# Side-chain swaps in an antibody Fv modelled against PC4

A lysine projects from a loop beside a strand tyrosine on the target, transcriptional coactivator p15 (PC4) from Clostridia. The structures and binding effects described here were predicted by computation, and none was measured.

Target: MITINKSGNEQLRIQSGTYKGIEYIDIRVYYYNAAQQEWKPSRKGVAFKRELLLEVVRALEQVAGEHKQQAS

Starting Fv: VH: QVQLQQSGAELMKPGASVKISCKATGYTFTSTIMEWVKQRPGHGLEWIGEIRPSSGSTNYNEKFKGKATFTADTSSNTAYMQLSSLTSEDSAVYYCARVNTADSDFSFYWGQGTSVTVSS VL: DIKMTQSPSSMYASLGERVTITCKASQDVNNLVSWFQQKPGKSPKTLIYRAAILADGVPSRFSGSGSGQDYSLTISSLEYEDMGIYYCLQESGSDSTFGSGTKLEIK

The two are predicted to dock like this:
């Protein structure tokens, strides 16, 4: 599980799991519940079968290159 | 408004087959999984298996292989379960339930149940 | 097969009490746990999915928590209408597995 701080009480969590025996990657916003002192999943997220992981990584790298070009 | 409307109660003789329907409205049928669950009187919930309507792909609890057969008709948004070679052990309420797999939501919604009674 | 060990099997509680029901999975189920309520003669009703997300129309006194192998359902202040049988379900494995249920009775 990889955690990226999104804001003071929100995290982006990237993790692998198994749904009905099929490996998947989940990217999801988690929020901190102070009353229960735990991070909880939200409805905001996306998941895809693990077989698409490399394609998603390549797509994100392209977006990073486009942003970098626009910023420069 | 998700709705799962199951077919009515069935009184069956041993050795017969029965086909239970589960008609879905209020959501995209092909972006979900339809699950089937058995509950005998005085017992807990027992997972029978599932069908993915988009592909027709099925998965059965080993206990129910040869007993239950799932199909789905995407033109009518209806899932079916057939129970074969009925015995008194098959007397139960059978539920369909859908799991929304769109955007990996995984929210779960139950049908009203279908009572199957196998008389001796 | 992933086993779901639900406890307690039954309990009595008073109105207004905090009630907690637990399910332990035999392996990590990555928050793919749902909680259901079933009243006599009725179909199950979804309370919680993805371990902690409250289903539409469910009162806010219900909450879910946990991760990995350990999950719980909490009713913050018990109401009379909460009497019934509660079940957990894991959907991480190729076969989905229910807990054995918890009968909640009100004194």
């Amino acid at each position: 599980m990889i955690t990226i701080n999104k804001s003071g009480n929100e995290q982006l969590r990237i993790q692998s799991g198994t749904y009905k025996g099929i490996e998947y990657i989940d990217i999801r916003v988690y929020y901190y519940n102070a009353a229960q002192q735990e991070w909880k999943p939200s409805r905001k997220g996306v998941a895809f079968k693990r077989e698409l992981l490399l394609e998603v990584v390549r797509a994100l790298e392209q977006v990073a290159g486009e942003h970098k070009q626009q910023a420069s | 408004q998700v709705q799962l409307q199951q077919s009515g109660a069935e009184l069956m003789k041993p050795g017969a087959s029965v086909k239970i329907s589960c008609k879905a409205t209020g959501y995209t049928f092909t972006s979900t999984i339809m699950e089937w669950v058995k509950q005998r009187p005085g017992h807990g919930l027992e997972w029978i298996g599932e069908i993915r309507p988009s592909s027709g792909s099925t998965n059965y609890n080993e206990k129910f292989k040869g007993k239950a057969t799932f199909t789905a008709d995407t033109s009518s948004n209806t899932a079916y379960m057939q129970l074969s070679s009925l015995t008194s052990e098959d007397s139960a309420v059978y539920y369909c339930a859908r799991v929304n797999t769109a955007d990996s939501d995984f929210s779960f919604y139950w049908g009203q149940g279908t009572s199957v009674t196998v008389s001796s | 097969d992933i086993k779901m060990t639900q406890s307690p099997s039954s309990m009595y509680a008073s109105l207004g009490e905090r009630v907690t029901i637990t399910c332990k999975a035999s392996q990590d189920v990555n928050n793919l746990v749902s909680w259901f309520q079933q009243k006599p003669g009725k179909s199950p009703k979804t309370l919680i999915y993805r371990a902690a997300i409250l289903a539409d129309g469910v009162p806010s006194r219900f909450s879910g928590s946990g991760s990995g192998q350990d999950y719980s359902l909490t009713i913050s202040s018990l109401e009379y209408e909460d009497m019934g049988i509660y079940y957990c379900l894991q959907e991480s494995g190729s076969d989905s597995t229910f807990g054995s249920g918890t009968k909640l009775e009100i004194k």

Numbering is sequential along each chain, and residues without a VH or VL label belong to the target. At the start, that lysine, Lys20, formed salt bridges with VH Glu35, VH Glu50 and VL Glu91, while several CDRs packed around Tyr19. VL CDR2 lay along Lys40 to Arg43. Each variant was built on the best design so far, the incumbent, and compared with it.

## 1. VL 53 and VL 93

Aspartate in place of VL Ile53, with histidine in place of VL Gly93, ranked far worse. The isoleucine had packed against Ser42 and Arg43, and the glycine had grazed Lys20 and Gly21. The variant could not be placed reliably, leaving lost packing and added bulk as untested explanations.

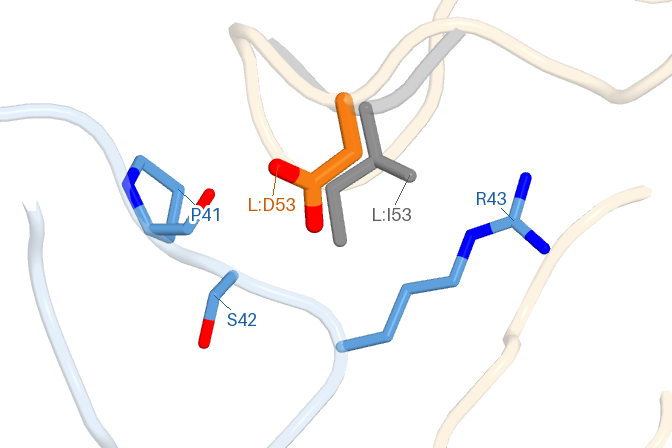
Aspartate (new, orange) in place of VL Ile53 (old, gray), overlaid on the earlier pose near target Pro41, Ser42 and Arg43 (blue). The close-ups each come from a single predicted structure, whose polar contacts are dashed; a bond that most other predictions lack is treated as absent in the text.

## 2. VL 91

Aspartate in place of VL Glu91 was a predicted gain and became the incumbent. The shorter acid gave up a salt bridge and backbone hydrogen bond with Lys20, but hydrogen-bonded to Tyr19 while still packing on it. VH Arg52 now reached the Lys20 backbone, VH Val99 met Tyr19 and VH Thr101 met Ile22, although some packing elsewhere lapsed. This resettling may have outweighed the lost charge pair.

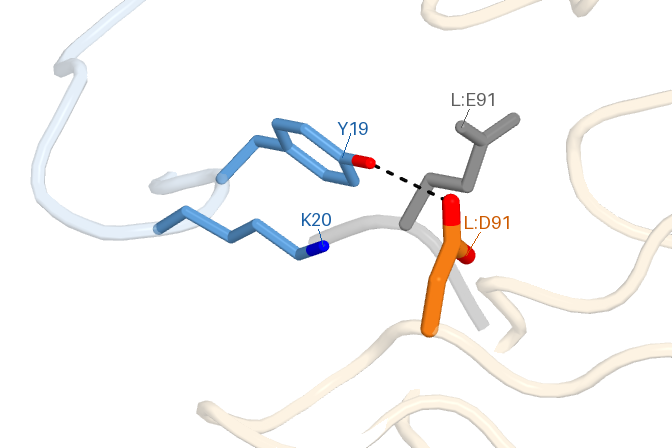
Aspartate in place of VL Glu91, beside Tyr19 and Lys20.

## 3. VH 52

Histidine in place of VH Arg52 came out behind in the prediction. Arginine had hydrogen-bonded to the Lys20 backbone, whereas histidine, probably too short, only brushed that residue.

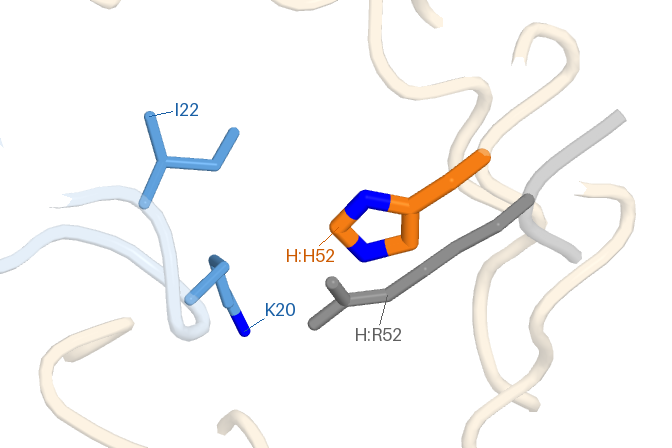
Histidine in place of VH Arg52, with Lys20 and Ile22.

## 4. VL 56 and VL 91

Glutamine in place of VL Asp56 and isoleucine in place of VL Asp91 were together expected to reduce affinity. Position 56 had little contact with Arg43 either way. Isoleucine packed on Tyr19 but could not hydrogen-bond to it, and the VH Glu35 salt bridge with Lys20 disappeared. Either swap could have contributed.

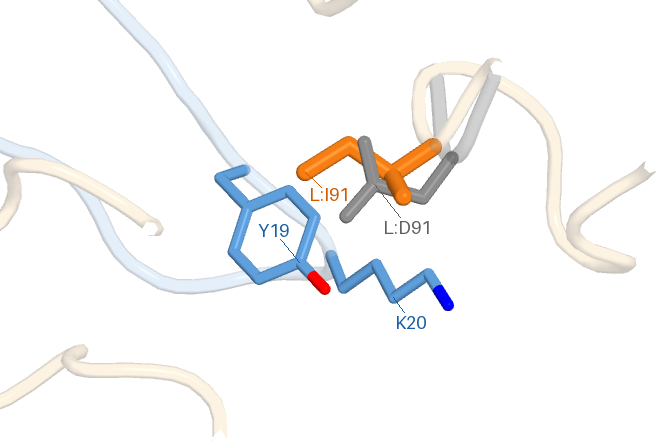
Isoleucine in place of VL Asp91, beside Tyr19 and Lys20.

## 5. VL 93

Serine in place of VL Gly93 left the ranking about level and was not kept. Both residues merely skimmed Lys20, so a small side chain seemed tolerated.

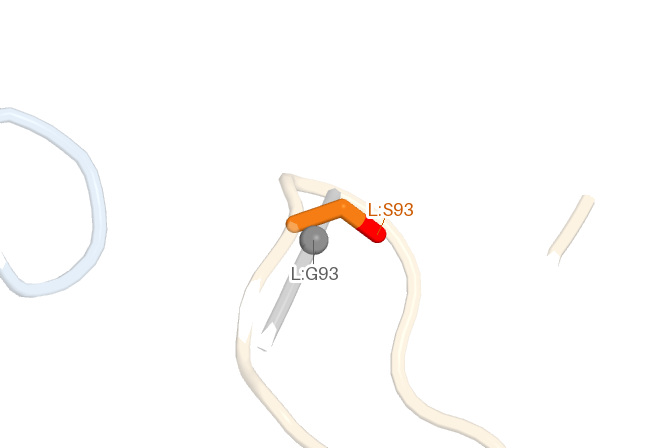
Serine in place of VL Gly93, with no target residue near enough to draw.

## 6. VH 104 and VL 94

Leucine in place of VH Ser104, with aspartate in place of VL Ser94, gave a large predicted gain, and both were carried forward. Leucine kept serine's packing on Tyr24, Ala47 and Phe48 and extended it to Lys49, plausibly covering this largely nonpolar strand surface better. Position 94 made no stable contact before or after. Leucine was thus the likelier cause, though neither swap was tested alone.

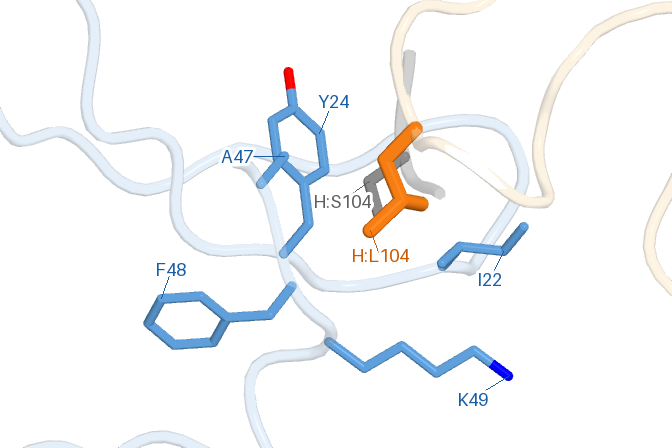
Leucine in place of VH Ser104, among Ile22, Tyr24, Ala47, Phe48 and Lys49.

## 7. VH 103

Glutamate in place of VH Asp103 ranked worse. Both acids scarcely touched Ala47, so the effect was probably indirect. Neighboring VH Leu104 left Tyr24 and VH Glu35 lost its salt bridge, although the VL Gly93 backbone gained a hydrogen bond to Lys20.

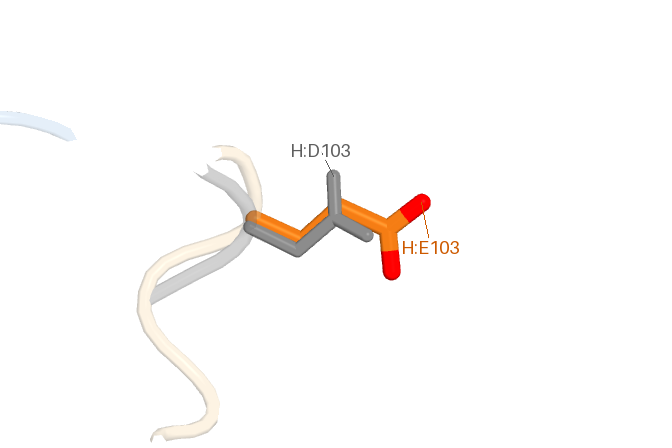
Glutamate in place of VH Asp103, with no target residue within drawing range.

## 8. VL 54

With serine in place of VL Leu54, the Fv was predicted to bind more weakly. The backbone hydrogen bond to Arg43 survived, so the contacts did not explain the loss. A hydrophobic side chain may help support this CDR2 loop.

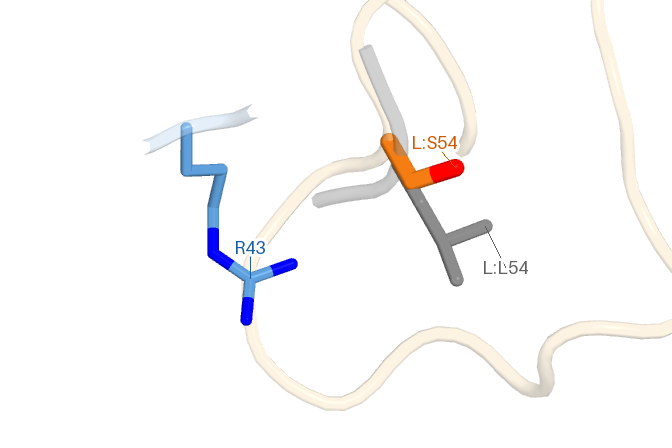
Serine in place of VL Leu54, near Arg43.

## 9. VL 96

Asparagine in place of VL Ser96 made little predicted difference and was set aside. It hydrogen-bonded to Lys20, which serine by then hardly reached. The VL Gly93 backbone also bonded to Lys20, and VL Ile53 packed on Ser42, but the VH Glu35 salt bridge was lost. These changes may have cancelled out.

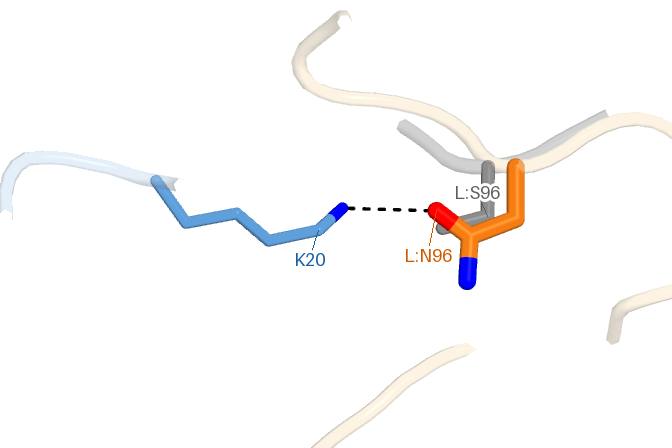
Asparagine in place of VL Ser96, beside Lys20.

## 10. VH 52

Lysine in place of VH Arg52 ranked about the same, and arginine stayed. Also a long, positively charged donor, lysine preserved the hydrogen bond to the Lys20 backbone that histidine had missed.

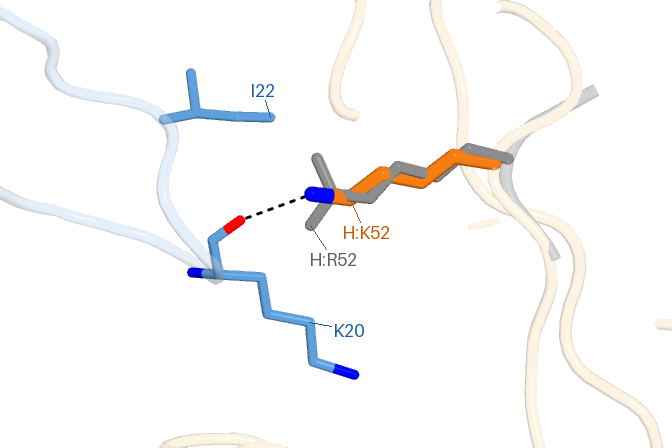
Lysine in place of VH Arg52, with Lys20 and Ile22.

## 11. VH 54 and VL 54

Lysine in place of VH Ser54, with isoleucine in place of VL Leu54, came out ahead in the prediction and became the incumbent. VH 54 had no lasting target contact in either form, and VL 54 kept its backbone bond to Arg43. The contacts neither explained the gain nor showed which swap supplied it.

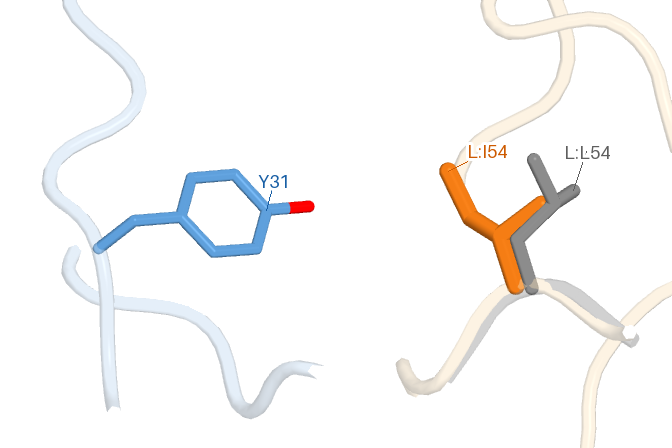
Isoleucine in place of VL Leu54, with target Tyr31.

## 12. VH 104 and VL 91

Alanine in place of VH Leu104 and tryptophan in place of VL Asp91 brought a large predicted loss. No trustworthy pose emerged. Alanine presumably could not cover leucine's patch from Tyr24 to Lys49, while tryptophan may have crowded Tyr19, where aspartate had hydrogen-bonded.

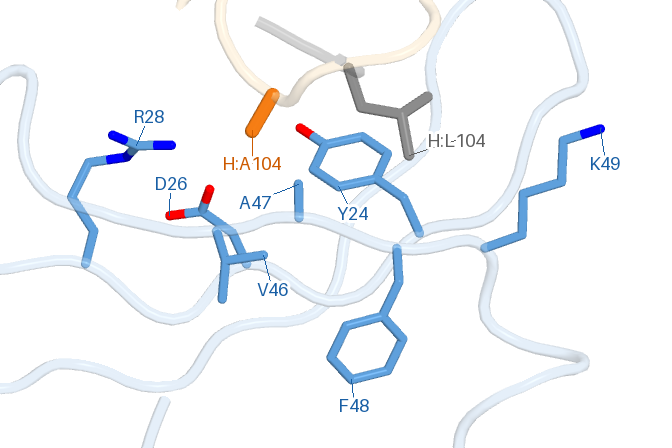
Alanine in place of VH Leu104, overlaid on the earlier pose near Tyr24, Ala47, Phe48 and Lys49.

## 13. VH 52 and VH 106

Glutamate in place of VH Arg52, with leucine in place of VH Phe106, ranked far worse. Glutamate, unable to donate arginine's hydrogen bond, lost contact with the target. Leucine packed on Tyr19 alone, whereas phenylalanine had also reached Tyr24. VH Ile33 gained packing on Lys20, but the VH Glu35 salt bridge and some CDR3 packing vanished, suggesting a wider disturbance.

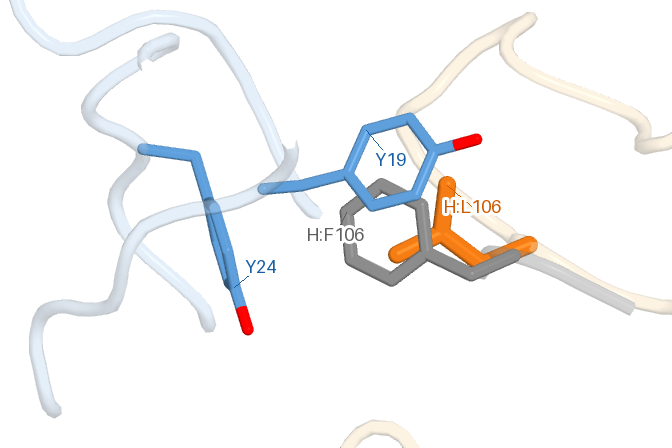
Leucine in place of VH Phe106, with Tyr19 and Tyr24.

## 14. VH 52 and VH 104

Tyrosine in place of VH Arg52 and isoleucine in place of VH Leu104 were expected to reduce affinity sharply. Tyrosine lost the Lys20 backbone bond. Isoleucine, which branches closer to the main chain, held Tyr24 and Ala47 but missed Phe48 and Lys49. A salt bridge between VL Asp56 and Arg43 also broke. The swaps' shares could not be separated.

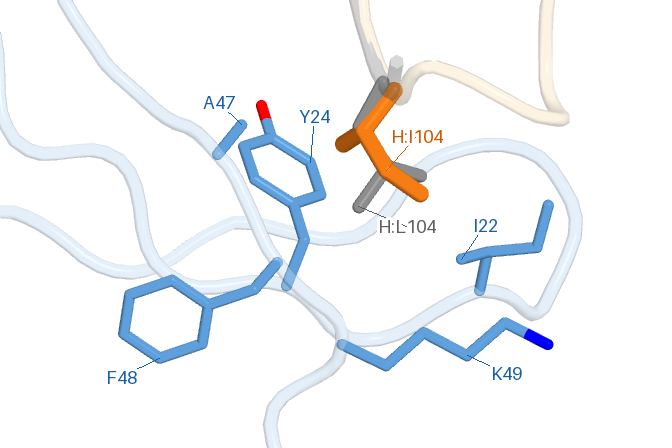
Isoleucine in place of VH Leu104, among Tyr24, Ala47, Phe48 and Lys49.

## 15. VH 106 and VL 55

Leucine in place of VH Phe106, with arginine in place of VL Ala55, was a predicted loss. Leucine again kept Tyr19 but missed Tyr24, a plausible cause. Position 55 only grazed Arg43 in both forms, although arginine brought a like charge nearby.

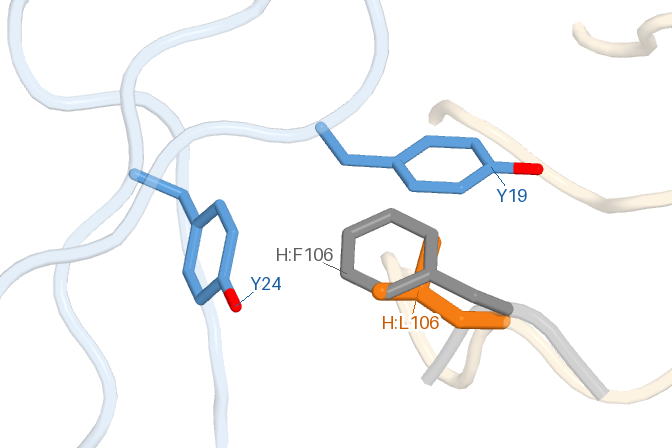
Leucine in place of VH Phe106, beside Tyr19 and Tyr24.

## 16. VH 52 and VL 50

With threonine in place of VH Arg52 and glycine in place of VL Arg50, predicted binding was much weaker. Neither new residue held a target contact, so the Lys20 backbone bond and the VL Arg50 salt bridge with Asp26 both went. Removing the like charge near Arg28 apparently did not compensate.

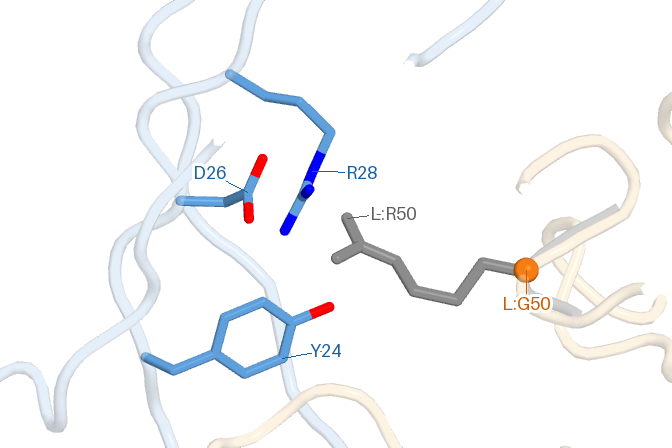
Glycine in place of VL Arg50, with Tyr24, Asp26 and Arg28.

## 17. VH 106

Histidine in place of VH Phe106 ranked far worse. The smaller, more polar ring kept Tyr19 but lost Tyr24. VH Ile33 gained packing on Lys20, while VH Thr101 left Tyr19, VH Leu104 left Lys49 and VL Ile53 left Arg28. This single swap suggested that phenylalanine also steadied the surrounding interface.

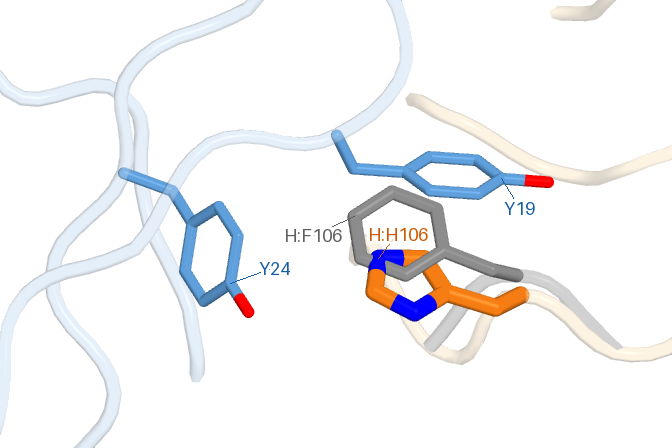
Histidine in place of VH Phe106, with Tyr19 and Tyr24.

## The best design and what the target favored

Variant 11 was the best overall, ranking far better than the start with a confidently modelled interface. It carried VH Lys54, VH Leu104, VL Ile54, VL Asp91 and VL Asp94.

Best design: VH: QVQLQQSGAELMKPGASVKISCKATGYTFTSTIMEWVKQRPGHGLEWIGEIRPKSGSTNYNEKFKGKATFTADTSSNTAYMQLSSLTSEDSAVYYCARVNTADLDFSFYWGQGTSVTVSS VL: DIKMTQSPSSMYASLGERVTITCKASQDVNNLVSWFQQKPGKSPKTLIYRAAIIADGVPSRFSGSGSGQDYSLTISSLEYEDMGIYYCLQDSGDDSTFGSGTKLEIK

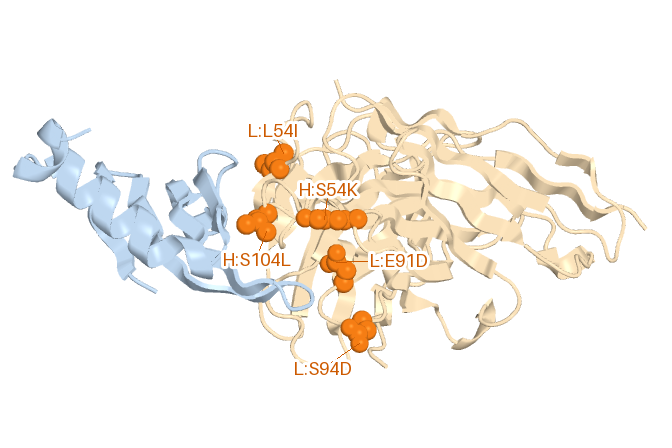
The final complex, with the target pale blue, the Fv pale orange and side chains that differ from the start as orange spheres.

The predictions favored nonpolar packing on the strands, with phenylalanine at VH 106 spanning Tyr19 and Tyr24, and leucine at VH 104 covering Tyr24 and Ala47 to Lys49. Aspartate at VL 91 suited Tyr19. Around Lys20, they favored arginine or lysine at VH 52 for the backbone, while VH Glu35 and VH Glu50, never varied, paired with the charge.

The best model also retained VL Arg50 against Asp26, VL Ile53 on Arg28, Pro41 and Arg43, VL Asp56 against Arg43, and VL framework hydrogen bonds to Gln36, Glu38 and Lys40. Leucine or isoleucine was preferred at VL 54.

On their own, histidine at VH 52 or VH 106, glutamate at VH 103 and serine at VL 54 were disfavored. More tentatively, since they came in paired swaps, the predictions argued against shrinking or reshaping VH Leu104, placing large hydrophobic residues at VL 91, and removing VL Arg50 or VL Ile53.